The target is a bacterial cupin domain-containing protein. Its site combines a patch of beta strands with the surrounding loops, including a stretch near the N-terminus.

Target sequence: MQITRNTLDTVAGPADWFTGTVYVDTIAGPTQVSPVGAAAVHFTPGARTAWHMHPHGQTIWVTEGVGLCQREGGPIEVIRPGDRVFFEPGENHWHGAAPTRLMTHVAIQQADEQGKPVDWGRHVSDDEYAQAPSLEEGGR

Starting sequence of the 88-residue minibinder: GESVEELLEQIIEILEEAIEEEDIEEVRRLMRRLRRLMRRFFRRNPAMEPLQDFFDQLVKAAEESEDYRETFRFMLRIFRRFRRRRRR

This is the structural model for those sequences.
Amino acid sequence: MQITRNTLDTVAGPADWFTGTVYVDTIAGPTQVSPVGAAAVHFTPGARTAWHMHPHGQTIWVTEGVGLCQREGGPIEVIRPGDRVFFEPGENHWHGAAPTRLMTHVAIQQADEQGKPVDWGRHVSDDEYAQAPSLEEGGR
Amino acid sequence: GESVEELLEQIIEILEEAIEEEDIEEVRRLMRRLRRLMRRFFRRNPAMEPLQDFFDQLVKAAEESEDYRETFRFMLRIFRRFRRRRRR
């Protein structure tokens, strides 16, 4: 049994993988025996991941704010606290905060046999991001 | 000079007050005080520099958003984590 106390250990999300300011709290790092990785990810308004995919899929659980997500070929969807999203293995997608709202989610994914949990793609452009649905009245 | 603990308590108190405040002009005044206190707090905690940028962005976004209370509640949770860490 290993206890990590609730103290602030900070890792800024790398600019190669995020647009905007993102803070990552590691929950679990993958190992050969337990290849599950998990983190709490805090997005400032307008911040988002690059397009990416996970070899064994990814679950996110929204805990705060208002988020956005999109699979390649689908619409941008609004996600709110309590919502859970499963991105299928190999499904190219992104997620992040709404333009005027912060968002926090837990992310859970399994590393592959080479220990690689994510295949990162290109950033989500401002033009792509601007296609997000309005939060007017429904942003509550 | 104020200690790190005193700055931390003042930040938490301002966030608690701002969450409850209904007058937007008072909220804006509290946000200006918050920004000054946060800069002094992080200056005394240089190992926390990555969080300074994160919090600066959150406060800036809160100034531009009518939904500033959720930002303040989030920040309050983070600063309360700092306070719990320092109770040792």
């Amino acid at each position: 049994m290993q206890i990590t106390r609730n103290t602030l250990d900070t890792v800024a999300g790398p600019a190669d993988w995020f647009t905007g300011t993102v803070y990552v709290d590691t929950i679990a790092g993958p190992t050969q025996v337990s290849p599950v990785g998990a983190a709490a990810v805090h997005f400032t308004p307008g911040a988002r991941t690059a397009w990416h995919m996970h070899p064994h899929g990814q679950t996110i659980w929204v805990t705060e704010g208002v988020g956005l997500c999109q699979r390649e070929g689908g619409p941008i969807e609004v996600i709110r606290p309590g919502d859970r999203v499963f991105f299928e293995p190999g499904e190219n997608h992104w997620h992040g905060a709404a333009p005027t709202r912060l968002m926090t989610h837990v992310a859970i994914q399994q590393a592959d046999e080479q220990g690689k949990p994510v295949d990162w793609g290109r950033h989500v452009s401002d033009d792509e991001y601007a296609q997000a649905p309005s939060l007017e009245e429904g942003g509550r | 000079g104020e200690s790190v603990e005193e700055l931390l308590e003042q930040i938490i108190e301002i966030l608690e007050e701002a969450i409850e405040e209904e007058d937007i002009e008072e909220v804006r005044r509290l946000m200006r005080r918050l920004r000054r206190l946060m800069r002094r707090f992080f200056r005394r905690n240089p190992a926390m520099e990555p969080l300074q940028d994160f919090f600066d962005q959150l406060v800036k976004a809160a100034e531009e958003s009518e939904d500033y209370r959720e930002t303040f509640r989030f920040m309050l949770r983070i600063f309360r984590r700092f306070r719990r860490r320092r109770r040792r």

The binder faces the site mainly with helices 3 and 4. All structures and binding effects here come from computation, not measurement. Each step changes binder residues in the parent, the best design so far.

Q: Is F54H/R85N likely to make the binder stickier toward the target?

A: No, likely less sticky. In the parent, F54 on helix 3 lies against the target's T21, Y23, H42 and T44, while R85 on helix 4 hydrogen-bonds to the target's L8 backbone. The variant cannot be placed reliably, so its contacts are unknown. Histidine may be too polar to replace phenylalanine here, but either change could be responsible.

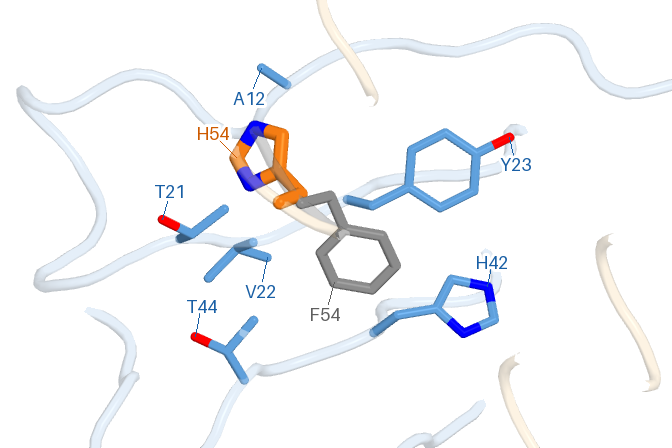
F54H overlaid on the parent's pose near target T21, Y23, H42 and T44, with the old side chain gray, the new one orange and target residues blue. Throughout, dashed lines are the polar contacts of just the one model drawn; some don't hold up in repeat predictions, and the text doesn't count them.

Q: Does the A47R variant bind the target less well than the parent?

A: No, it is predicted to bind about as well. Neither alanine nor arginine makes lasting contact with the target from this binder loop, which probably explains the indifference. The parent stays.

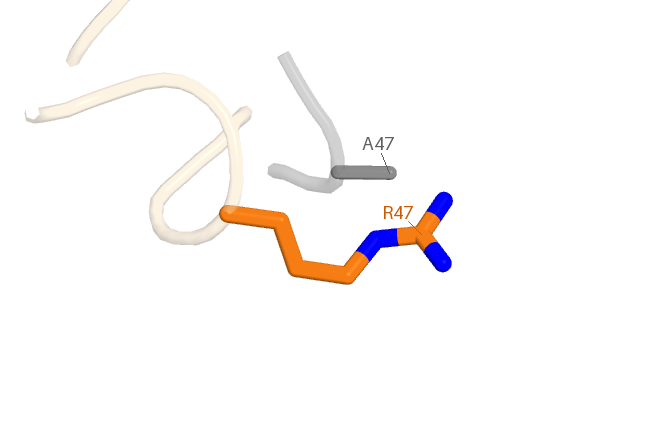
A47R, with no target residue near enough to be drawn.

Q: What is the expected binding outcome of L51M/D67P/R77K?

A: Probably unchanged binding. On helix 3, M51 keeps leucine's contact with target Y23 but lets go of L8 and T10. In the binder's loop, P67 still touches target R101, without aspartate's salt bridge. On helix 4, K77 preserves the salt bridge to target E64. The lost contacts look dispensable in this combination, and the parent stays.

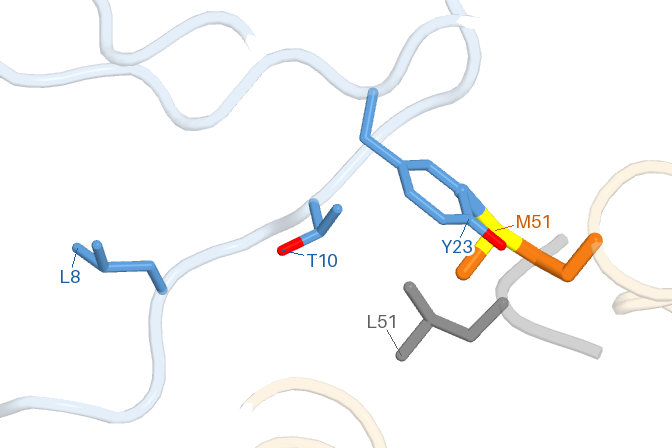
L51M beside target L8, T10 and Y23.

Q: Is F54Y/F74L a help, a hindrance, or neither for binding?

A: A hindrance, by prediction. The parent's F74, on helix 4, rests on target H42 and L102, sharing H42 with F54. No dependable binding arrangement emerges for the variant. An added hydroxyl at 54 or the loss of the ring at 74 could disturb this aromatic packing.

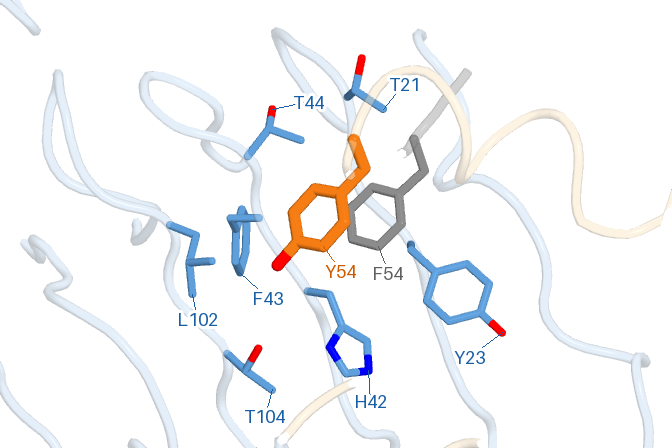
F54Y near target T21, Y23, H42, T44 and L102.

Q: Where does the L51D/R85Q variant land relative to the parent?

A: Below it in predicted binding. Its placement is uncertain, but both replaced residues touch target L8 in the parent. Aspartate puts a short, charged group where leucine covers L8, T10 and Y23, which is plausibly costly, though R85Q may contribute.

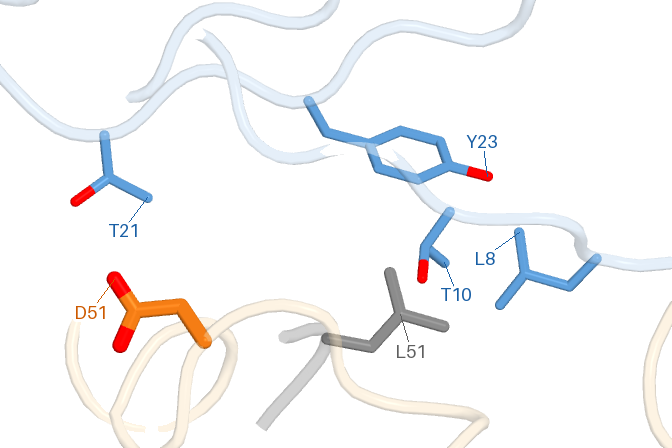
L51D overlaid on the parent's pose near target L8, T10 and Y23.

Q: Does R77Y/R81Q do anything to binding at all?

A: Yes, it is expected to weaken it. In the parent, R77 pairs with target E64, while R81, a turn further along helix 4, pairs with target D25 and hydrogen-bonds to N6 and the T7 backbone. The variant has no clear docking position. Neutral side chains cannot form either salt bridge, a likely reason for the decline.

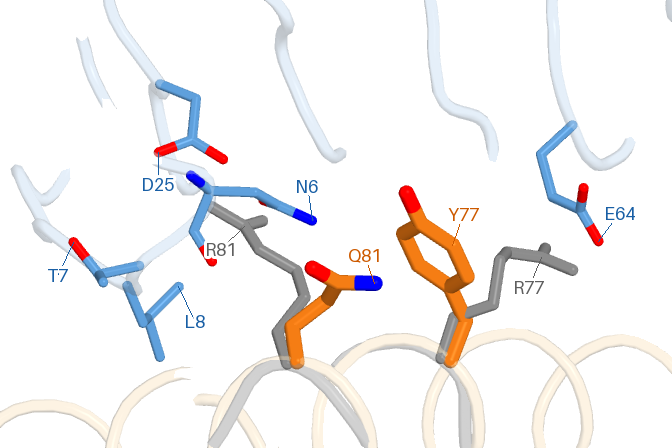
R77Y/R81Q overlaid on the parent's pose near target N6, T7, D25 and E64.

Q: Is Q57Y/E70M/T71L likely to make the binder stickier?

A: No, likely less sticky. The parent's Q57 sits against target T44 from helix 3. On helix 4, E70 forms a salt bridge with target R101, and T71 only grazes L102. Losing that charge pair or adding bulk at 57 might hurt, but the variant's position is too uncertain to tell.

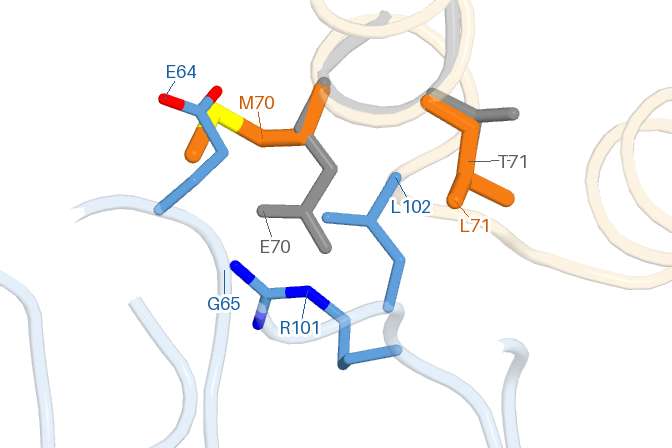
E70M/T71L overlaid on the parent's pose near target E64, R101 and L102.

Q: Does the I78E variant bind less well than the parent?

A: No, it is predicted to bind better. On helix 4, isoleucine leans on target L8, whereas glutamate lies against target Y23 and hydrogen-bonds to it. The binder's R84 also gains a hydrogen bond to the target's N6 backbone. These gains apparently outweigh placing a negative charge near target D25. This variant becomes the parent.

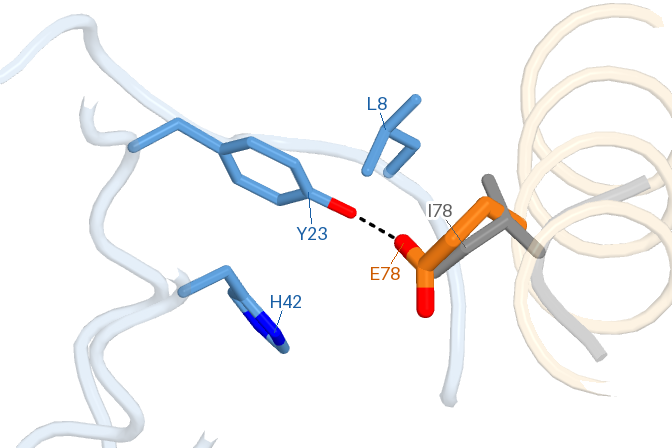
I78E among target L8, Y23 and H42.

Q: What is the expected binding outcome of F54H/F74W?

A: Probably much diminished binding. The parent's F74 now touches target Y23, H42, E64 and L102, next to the surface covered by F54. No trustworthy complex is obtained for the variant. Both replacements are aromatic, so a ring alone seems insufficient: histidine may be too polar, or tryptophan too large.

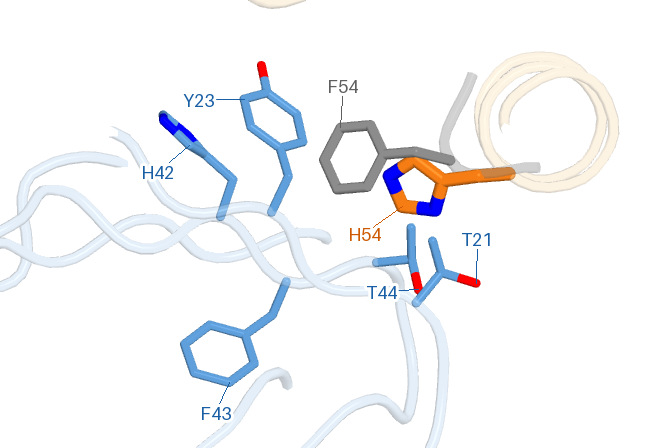
F54H overlaid on the parent's pose near target T21, Y23, H42, F43 and T44.

Q: What is the verdict on L51V/L58I/E78L: a help, a hindrance, or neither?

A: A predicted hindrance. In the parent, L51 contacts target T10 and Y23, and L58, also on helix 3, contacts L102. The variant's contacts cannot be established, but leucine at 78 cannot supply glutamate's hydrogen bond to Y23. Valine and isoleucine, which branch close to the backbone, may also suit the helix less well.

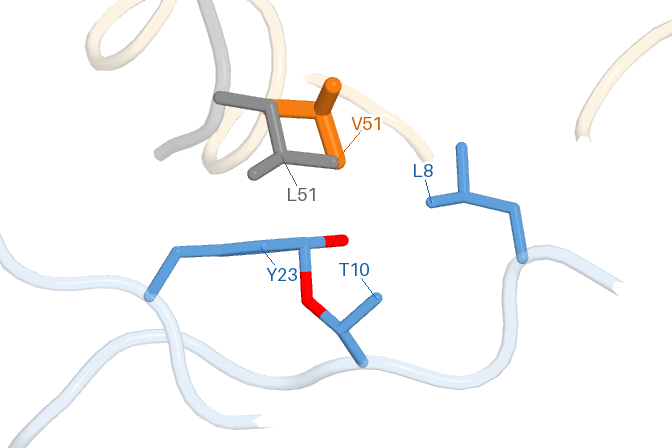
L51V beside target L8, T10 and Y23.

Q: Where does the Q57E/D67E/R85A variant land relative to the parent?

A: Above it in computed binding. E57 rests on target T44 instead of hydrogen-bonding to T21 and T44, and E67 touches target R101 without the earlier salt bridge. A85 gives up arginine's bond to the target's L8 backbone and nestles against N6 and L8. The binder's R81 trades its bond to the T7 backbone for one from its own backbone to N6.

With several polar links lost, the contacts do not readily explain the gain, though alanine may let helix 4 settle closer. All three changes carry forward.

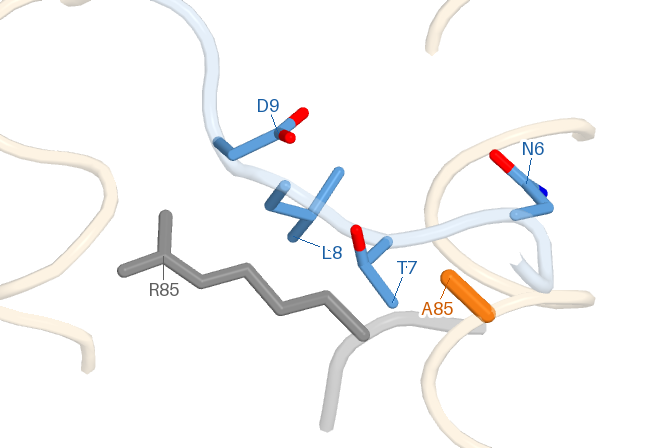
R85A beside target N6, T7, L8 and D9.

Q: Does E78D/R84M do anything to binding?

A: Yes, it is predicted to weaken it. Aspartate, one carbon shorter than glutamate, scarcely reaches target Y23 and loses the hydrogen bond. Position 84 only brushes target N6 with either side chain, and the binder's R81 loses a hydrogen bond to N6. Reach at 78 probably matters, though R84M is not ruled out.

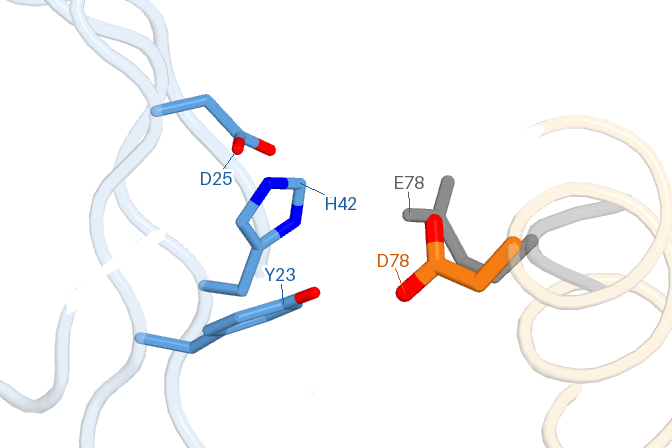
E78D near target Y23, D25 and H42.

Q: Is L51Q/E67Y likely to make the binder stickier?

A: Yes, likely stickier. Q51 leaves target Y23, keeps T10 and adds a hydrogen bond to the L8 backbone, which leucine's side chain cannot make. Y67 lies against target R101, and aromatic rings generally pair well with arginine. The binder's P50 also comes to rest on target T10, V11 and A12. The credit cannot be divided, and both changes join the parent.

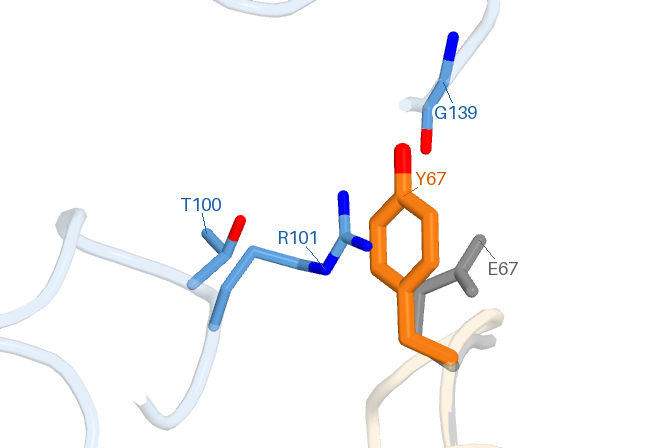
E67Y near target T100 and R101.

Q: Does the P50Y/F54L variant bind less well than the parent?

A: Yes, far less well in the prediction. The parent's F54 spans target T21 through Y23 and H42 through T44, but L54 retains only Y23. Y50 keeps target A12 and reaches Y23, abandoning T10 and V11. Both new residues bond to Y23 through their backbones, while the binder's E78 loses its bond there. A smaller side chain at 54 and a bulkier one at 50 seem to unseat helix 3.

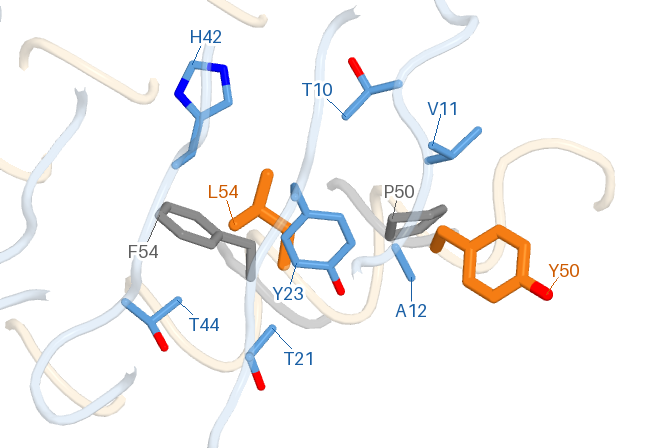
P50Y/F54L among target T10, V11, A12, T21, Y23, H42 and T44.

Q: What is the expected binding outcome of S65L/Y67H/E78L?

A: Probably a large loss of binding. In the binder's loop, L65 gains packing against target P45 and T100, and H67 still meets R101. L78, however, loses the hydrogen bond to target Y23 and just skims L8. The binder's P50 also lifts away from target T10 through A12, although Q51 finds new hydrogen bonds. The result fits a need for glutamate at 78 without proving it.

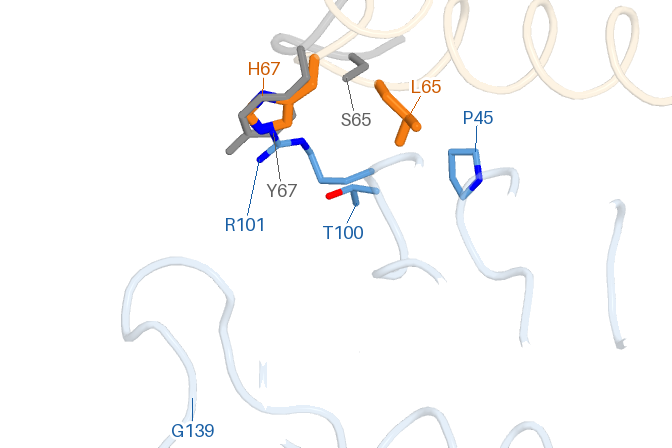
S65L/Y67H near target P45, T100 and R101.

Q: Is R77Q/F82M/R88M a help, a hindrance, or neither?

A: A major hindrance, as modelled. Q77 loses the salt bridge to target E64. M82 touches target L8 as phenylalanine does. At the binder's C-terminus, M88 stays against target R5 but drops the hydrogen bond to the N6 backbone, and the binder's R81 also loses a bond to N6. The missing polar links are plausible causes.

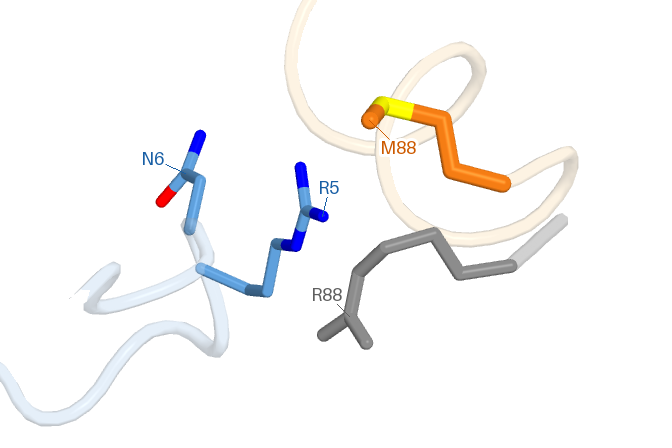
R88M beside target R5 and N6.

Q: Where does the F54Y/L58H/R81E variant land relative to the parent?

A: Far below it in predicted binding. The model finds no convincing way to seat it. Two hydrophobic residues become more polar: F54 over the target's strands, and L58 against target T44 and L102. Reversing the charge at 81 would also replace attraction to target D25 with repulsion. Any of the three could contribute.

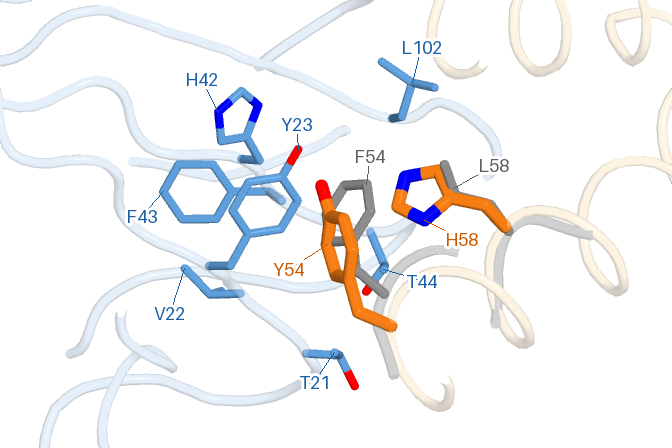
F54Y/L58H overlaid on the parent's pose near target T21, Y23, H42, T44 and L102.

Q: Does P50V/E57V do anything to binding at all?

A: Yes, it is expected to strengthen it. V50 covers the same target residues as proline, T10, V11 and A12, and V57 meets T21 and T44 as glutamate does. The binder's E70 gains a hydrogen bond to the target's L102 backbone. Compact nonpolar side chains may suit the threonine and alanine methyl groups here, though neither change is isolated. Both are kept.

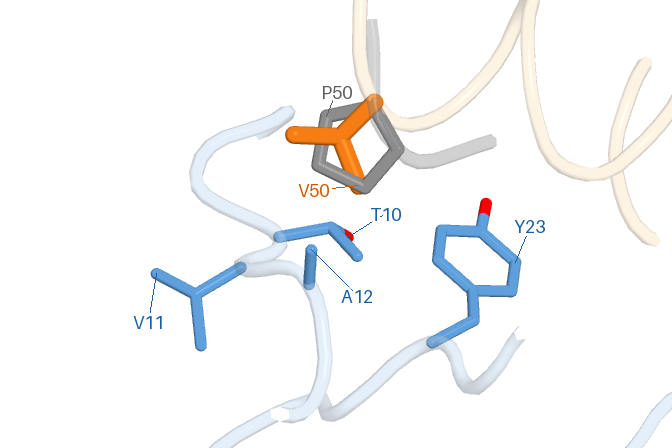
P50V near target T10, V11, A12 and Y23.

This variant is the best overall, with a confidently modelled interface and far better predicted binding than the start. It differs from the start by P50V/L51Q/Q57V/D67Y/I78E/R85A.

Final sequence: GESVEELLEQIIEILEEAIEEEDIEEVRRLMRRLRRLMRRFFRRNPAMEVQQDFFDVLVKAAEESEYYRETFRFMLREFRRFRRARRR

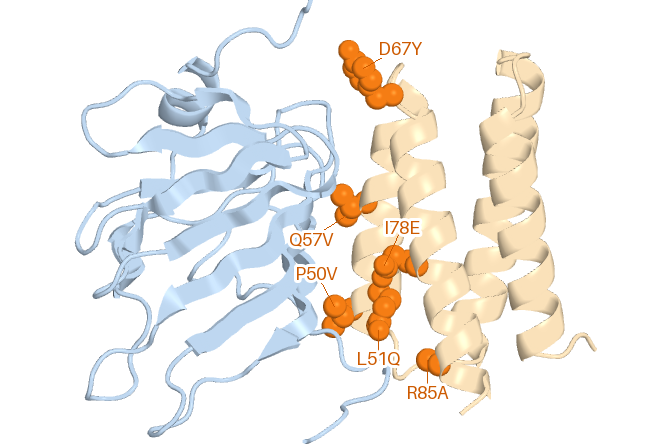
The final complex, with the target pale blue, the binder pale orange and side chains that differ from the start as orange spheres.

For this target, the predictions favor a hydrophobic center of binder F54, L58 and F74 over the target's Y23, H42, T44 and L102. Around it, they favor compact nonpolar residues at binder positions 50, 57 and 85, and glutamine at 51 to reach the target's L8 backbone. Position 67 accepts several side chains against target R101, with tyrosine in the best design.

They also favor well-matched polar partners: binder E70 for target R101, a positive charge at 77 for E64, R81 for D25 and N6, and R88 for the N6 backbone. Glutamate at 78, long enough to hydrogen-bond to target Y23, is the only gain traced to a single change.

The changes to avoid, judging from variants that each carry several, are replacing either central phenylalanine, shortening 78 or making it hydrophobic, putting aspartate at 51 or a bulky ring at 50 or 57, and removing the charges that face target D25 and E64.